Mutational analysis of a minibinder against the flagellar protein FlgN

The target is FlgN from a Deltaproteobacteria bacterium, possibly one domain of the protein: MQQLIGLLERKNLCFRSFNKLCQDFLDDIAKGEAGNLEVFQKRRKGLISVLEQLEFEVSNFLNGMVPDAEIPREVRTKVDLLLREKDSIVKSILDLDLQILAYIDRMKDETIQKLQSLQSGRRTVGAYRSPMDTVEAAEGTKILDHEA

The starting binder has 94 residues: NKNQKKLKELLKLLISLLKFPKLIGNQKEAIKMILRVIEILRDYVDLKIMLEIIKEVFGIEDKDELIKFMKEFADKNLNDDEKKKIDDFIKDLE

Predicted starting complex, target first:
């Protein structure tokens, strides 16, 4: 049972680190700093990998437990506290991720506008294009070809 | 091109946001976040890749079962605008 508590404590440490990472990224954006997307993504991926491994270890511990084992009250109380902390941190992370999504959506729109402006600059002055013509002329809309 | 590189990095980050809901078990909030990410990504990421990620997040391997789940969830939990976004995504899958 002490092993389970240790695993849950490490998961919560990782969730707290994840929350701080997300908050720091948003704080940098609010200061007018673009934040380093590549560094943020790399750190985020690393934390997700650690959480996946910890969840696997928790599952293995629980699968190895005797079903009718008596669990001391002190242990049940500690586990309940750790799970309540996890739920609070996860709710915070989800709220932060929604803010990060909003930022990414805005930056995506701005980046696409810059790409479309470069396409318009190649063409004759005063050319108004329909949305369909703009899509066909803005090949950059499909710049992620290896993903399609 | 610097703008193309930035767009690729933004889309990679969006994909990484889909992976977190799998870990957390709060299905309603996770699904709402996934649906917003799907709306943003659907013109830029291979639909097959998005489908595989969504299957993993929901734990549903069968495409038809996943579509049924998403329609039922949307009918019960999402407003009309969100339901339309789900319907549009499902149409692209079919």
């Amino acid at each position: 049972m002490q092993q389970l508590i240790g695993l849950l404590e490490r998961k919560n440490l990782c969730f707290r680190s994840f929350n701080k990472l997300c908050q720091d990224f948003l704080d940098d954006i609010a200061k007018g700093e673009a934040g380093n997307l590549e560094v943020f993504q790399k750190r985020r991926k690393g934390l997700i990998s650690v959480l996946e491994q910890l969840e696997f270890e928790v599952s293995n511990f629980l699968n190895g437990m005797v079903p009718d084992a008596e669990i001391p009250r002190e242990v049940r109380t500690k586990v309940d506290l750790l799970l309540r902390e996890k739920d609070s941190i996860v709710k915070s992370i989800l709220d932060l991720d929604l803010q990060i999504l909003a930022y990414i959506d805005r930056m995506k729109d701005e980046t696409i506008q810059k790409l479309q402006s470069l396409q318009s600059g190649r063409r004759t002055v005063g050319a108004y294009r329909s949305p369909m013509d703009t899509v066909e002329a803005a090949e950059g809309t499909k710049i992620l070809d290896h993903e399609a | 091109n610097k703008n193309q590189k930035k767009l690729k990095e933004l889309l990679k980050l969006l994909i990484s946001l889909l992976k977190f809901p799998k870990l957390i078990g709060n299905q309603k909030e996770a699904i709402k976040m996934i649906l917003r990410v799907i709306e943003i990504l659907r013109d830029y990421v291979d639909l097959k890749i998005m489908l595989e990620i969504i299957k993993e997040v929901f734990g549903i391997e069968d495409k038809d079962e996943l579509i049924k789940f998403m329609k039922e969830f949307a009918d019960k939990n999402l407003n009309d605008d969100e339901k339309k976004k789900i319907d549009d995504f499902i149409k692209d899958l079919e």

The site is a largely hydrophobic, helical surface of FlgN. Binder helix 1 runs from target Thr111 and Leu115, past Ile104 and Leu101, to a cluster of Phe15, Phe18, Val90, Ile93 and Leu94. Helix 2 lies alongside, against target Leu98, Leu101 and Lys108. All structures and binding effects here are computational predictions, with no experimental measurement behind them. Each mutation is made in the binder, and each variant is compared with the reference, the best design up to that point.

Y44F alters a helix 2 tyrosine that rests on target Lys108 and Ile112. It is computed to be favorable and becomes the reference. Phe44 keeps only Lys108, but binder Leu7 gains target Thr111 and Ile112, and binder Asp43 reaches Lys108. Removing the hydroxyl may let these neighbors settle closer.

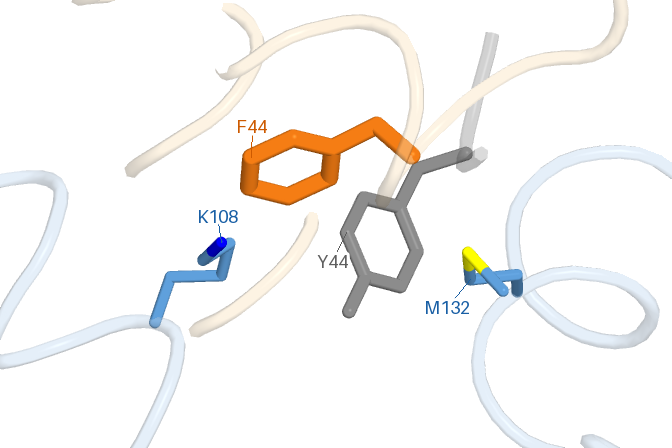
Y44F near target Lys108 and Met132 (blue), with the old side chain (gray) overlaid on the pose of the new one (orange). In every panel, a dashed line is a polar contact in that particular model; a bond that most other predictions lack is treated as absent in the text.

V37S and R42K both lie in helix 2, where Val37 contacts target Leu101 and Arg42 has no stable partner. The pair is computed to be favorable and is kept. The binder shifts, Ser37 only grazes Leu101, and binder Leu13 and Arg36 pick up target Phe25 and Leu98. The repositioning may explain the gain, which cannot be assigned to either mutation.

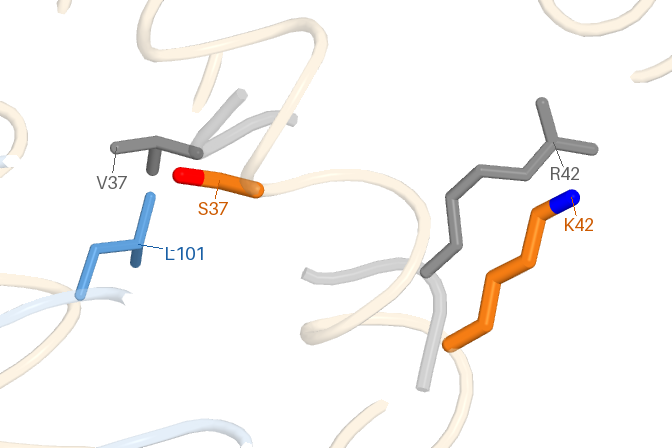
V37S and R42K, shown with target Leu101.

L10E places a carboxylate in helix 1 where leucine lies against target Ile104 and Met107. The change is computed to be unfavorable. Glu10 keeps Met107 and hydrogen-bonds to target Thr111, but loses Ile104. The new bond probably cannot repay the cost of putting a charge on a nonpolar patch.

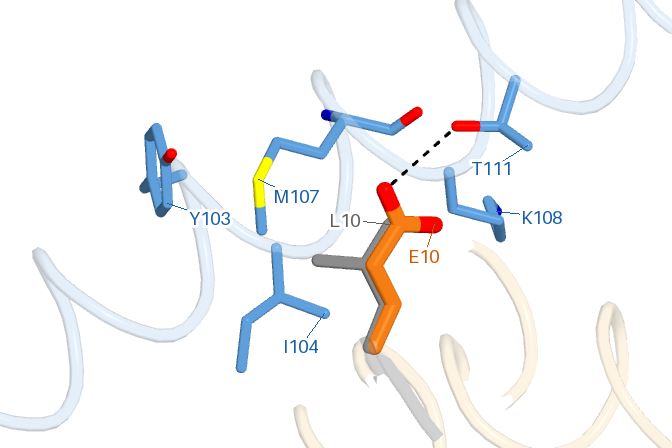
L10E among target Ile104, Met107, Lys108 and Thr111.

The next variant combines L7Q, L17T and D46K. In helix 1, Leu7 contacts target Lys108, Thr111, Ile112 and Met132, while Leu17 covers target Asp97, Ile100, Leu101 and Ile104; Asp46, in a loop, brushes target Asp133. The combination is computed to be unfavorable. In a shifted pose, Gln7 retains only Thr111, Thr17 loses Ile100 and Ile104, and Lys46 has no partner. Lost hydrophobic packing is the likely cause.

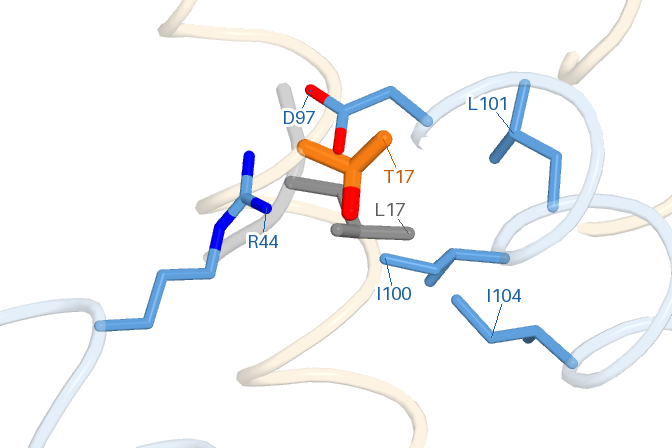
L17T beside target Asp97, Ile100, Leu101 and Ile104.

Q4N shortens a side chain near the start of helix 1 that touches target Leu115. This mutation is computed to be favorable and joins the reference. Asn4 makes only glancing contact with target Leu115 and Met132, and binder Ile49 gains target Ala137. These contacts offer no clear explanation.

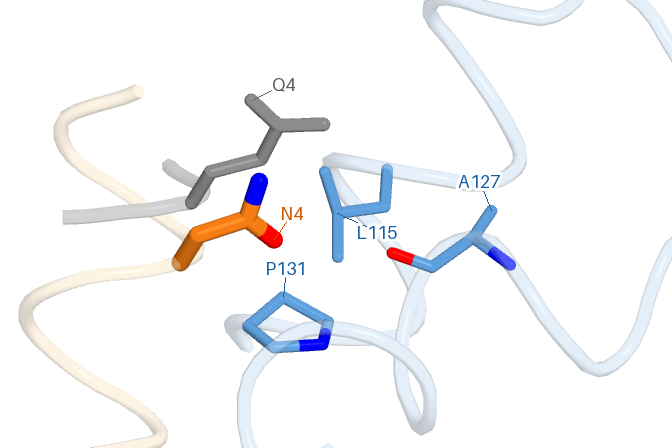
Q4N near target Leu115, Ala127 and Pro131.

L7Q, L17V and R36D change the same two leucines, along with a helix 2 arginine lying on target Leu98. Together they are computed to be strongly unfavorable. The binder moves, Gln7 hardly reaches target Thr111, and Asp36 only skims Leu98 and Leu101. Valine, though nonpolar, loses target Ile100 and Ile104 just as threonine does, suggesting that position 17 needs reach as well as hydrophobicity.

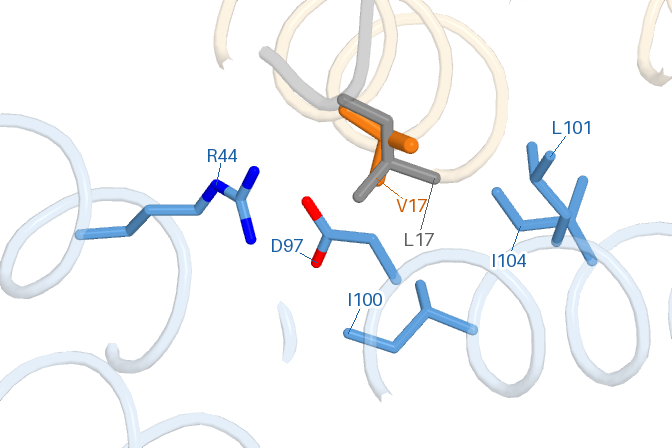
L17V beside target Asp97, Ile100, Leu101 and Ile104.

E9Q, L13I and F58L are introduced together. In helix 1, Glu9 touches target Leu37 and the like-charged Glu38, and Leu13 contacts target Phe40, Ile100 and Ile104; Phe58, in helix 3, has no lasting target contact. The variant is computed to be favorable and is carried forward. Gln9 keeps both contacts without the repulsion, while Ile13 trades Ile100 for target Leu37 and Gln41. Either could contribute, but neither is tested alone.

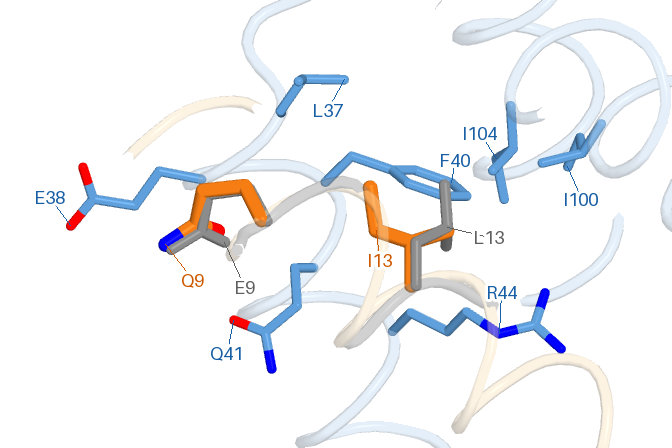
L13I and E9Q with target Leu37, Glu38, Phe40, Gln41 and Ile104.

L17M puts a longer, flexible chain where leucine meets target Asp97, Ile100, Leu101 and Ile104. It is computed to be unfavorable. The pose changes, both Met17 and binder Leu14 lose Ile104, and binder Ser16 loses a backbone hydrogen bond with target Arg44. Length alone seems insufficient, so leucine's branched tip probably matters.

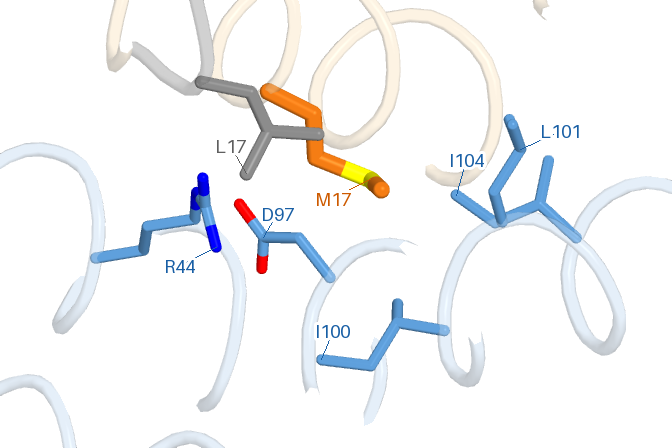
L17M with target Arg44, Asp97, Ile100, Leu101 and Ile104.

K19M and F20Y sit late in helix 1, where Lys19 touches target Ala148 and Phe20 fills the cluster of target Phe15, Phe18, Val90, Ile93 and Leu94. The result is computed to be strongly unfavorable. Met19 finds no partner, Tyr20 loses Val90, and the displaced binder no longer brings Leu17 onto target Ile104. A hydroxyl plausibly fits poorly in this nonpolar pocket, although K19M may share the cost.

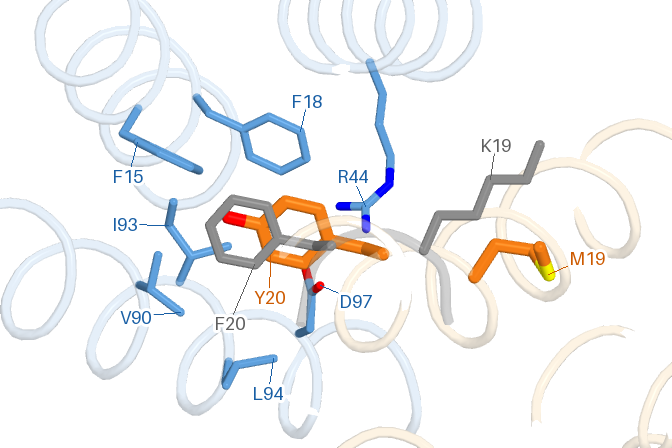
F20Y and K19M, with target Phe15, Phe18, Val90, Ile93 and Leu94.

F44Y restores the hydroxyl to a ring that now contacts target Ile104 and Lys108, and E56Q changes a helix 3 residue with no regular partner. This pair is computed to be unfavorable. Tyr44 and binder Leu14 both lose Ile104, while Gln56 brushes target Leu144. The outcome agrees with the earlier preference for phenylalanine.

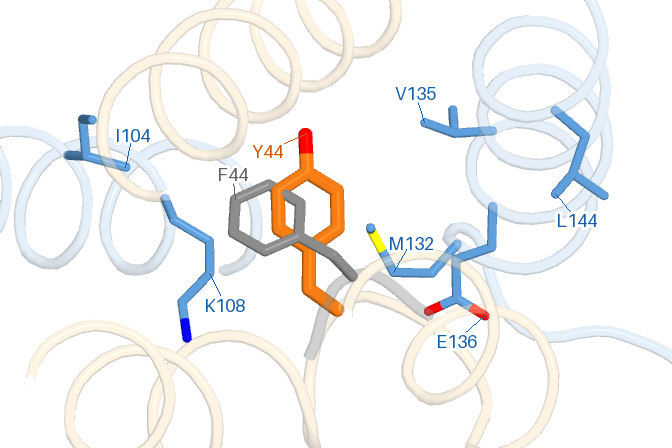
F44Y near target Ile104 and Lys108.

L14M, K42S and I49T replace a helix 1 leucine on target Ile104 and two residues without persistent target contacts. The set is computed to be unfavorable. Yet Met14 adds target Leu101 and Ser42 forms a backbone hydrogen bond with target Lys142, so the contacts do not account for the decline.

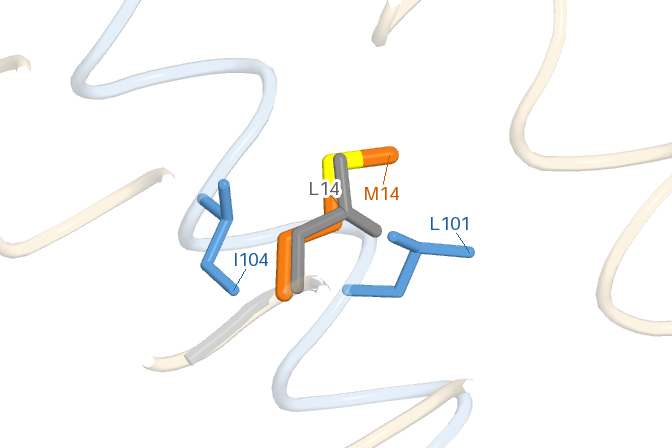
L14M against target Leu101 and Ile104.

In the variant with I15H, F20L and I53N, Ile15 starts out grazing target Ala148, Phe20 occupies its hydrophobic pocket, and Ile53 in helix 3 has no stable target contact. These mutations are computed to be strongly unfavorable. The binder shifts, Leu20 holds only target Leu94, and neither His15 nor Asn53 engages the target. Leucine is probably too small for the pocket, and the polar replacements may also disturb the binder's fold.

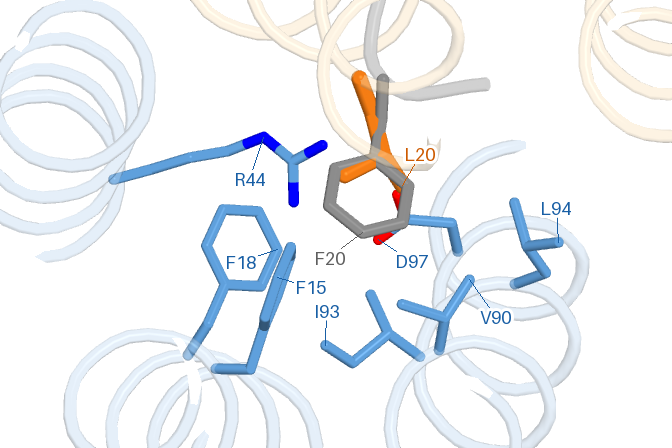
F20L with target Phe15, Phe18, Val90, Ile93 and Leu94.

L14F enlarges the side chain on target Ile104, accompanied by I15V near target Ala148 and E56D at a position without a steady partner. A strongly unfavorable effect is computed. Phe14 adds target Leu101, Val15 loses Ala148, and Asp56 skims target Leu144. As with methionine, extra contact at position 14 accompanies a poorer result; crowding is possible but not demonstrated.

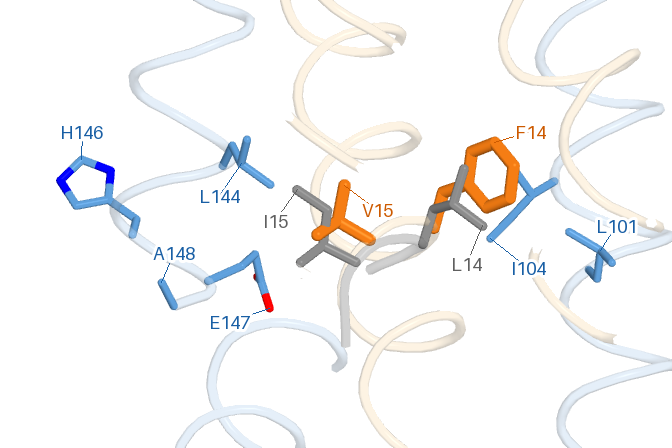
L14F and I15V with target Leu101, Ile104 and Ala148.

L7Y, L14A and F44L reshape the region where Leu7 meets target Lys108, Thr111 and Ile112, Leu14 meets Ile104, and Phe44 meets Ile104 and Lys108. The trio is computed to be strongly unfavorable. In the altered pose, Tyr7 barely reaches Thr111, Ala14 only grazes Ile104, and Leu44 and binder Leu17 lose Ile104. A new salt bridge from binder Lys5 to target Glu38 apparently cannot offset the lost packing.

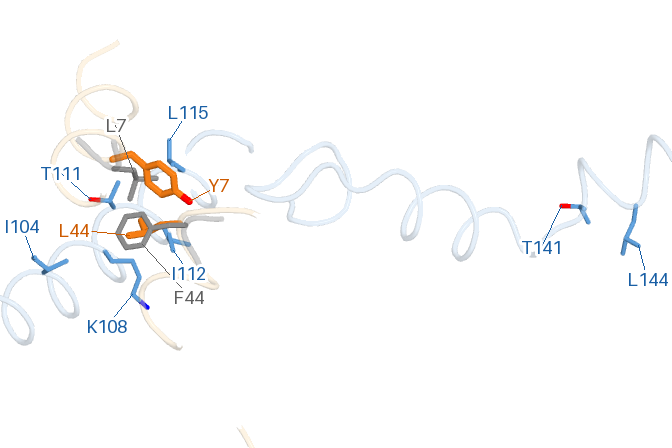
L7Y and F44L with target Ile104, Lys108, Thr111 and Ile112.

L11Q, L14E and V45N add polar groups in helix 1 and a loop; of the old residues, only Leu14 consistently touches the target, at Ile104. This variant is computed to be strongly unfavorable. The binder moves, and target Lys108 gains a salt bridge from Glu14 and a hydrogen bond from Asn45. However, Glu14 leaves Ile104 and approaches target Asp105, so repulsion and lost nonpolar contact probably outweigh those bonds.

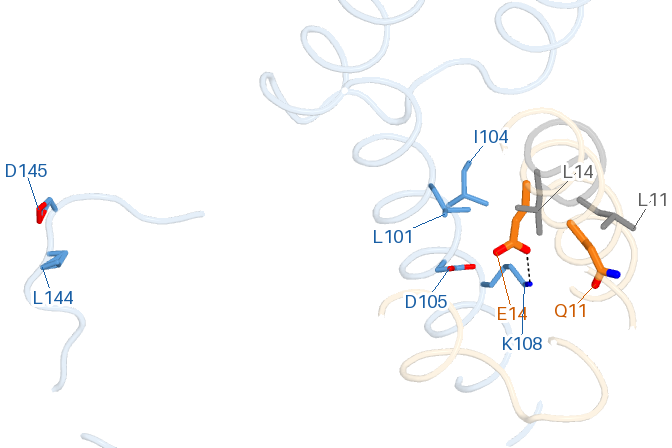
L14E and L11Q near target Leu101, Ile104, Asp105 and Lys108.

L17I, K42F and F44H alter two residues that share target Ile104, plus Lys42, which has no regular partner. The three are computed to be strongly unfavorable. The pose shifts, Ile17, His44 and binder Leu14 all lose Ile104, and Phe42 gains nothing. Even leucine's isomer misses this contact, again suggesting that shape matters, though the accompanying mutations may contribute.

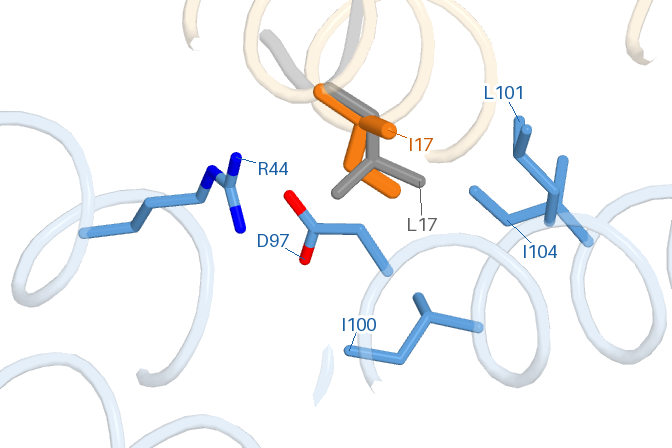
L17I with target Asp97, Ile100, Leu101 and Ile104, the old binder overlaid on the new pose.

The best design carries Q4N, E9Q, L13I, V37S, R42K, Y44F and F58L. It is computed to be much more favorable than the start, with a confidently predicted interface: NKNNKKLKQLLKILISLLKFPKLIGNQKEAIKMILRSIEILKDFVDLKIMLEIIKEVLGIEDKDELIKFMKEFADKNLNDDEKKKIDDFIKDLE

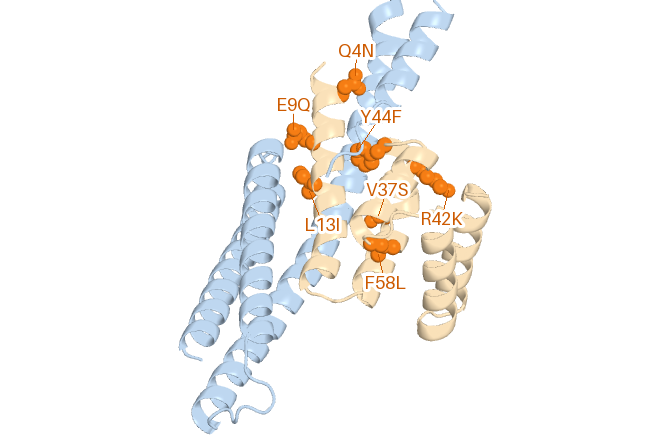
The final complex, with the target pale blue, the binder pale orange and side chains that differ from the start as orange spheres.

The predictions favor close hydrophobic coverage of target Ile104 by binder Leu10, Ile13, Leu14, Leu17 and Phe44. They also favor Phe20 in the pocket formed by target Phe15, Phe18, Val90, Ile93 and Leu94, Leu7 against target Thr111 and Ile112, and neutral Gln9 beside target Glu38. They disfavor charge at binder positions 10 and 14, tyrosine at 20 or 44, a smaller side chain at 20, and every tested replacement of leucine at 7, 14 or 17, although most of this evidence comes from combined mutations. On this surface, well-fitted nonpolar packing is predicted to be worth more than a hydrogen bond or salt bridge gained at its expense.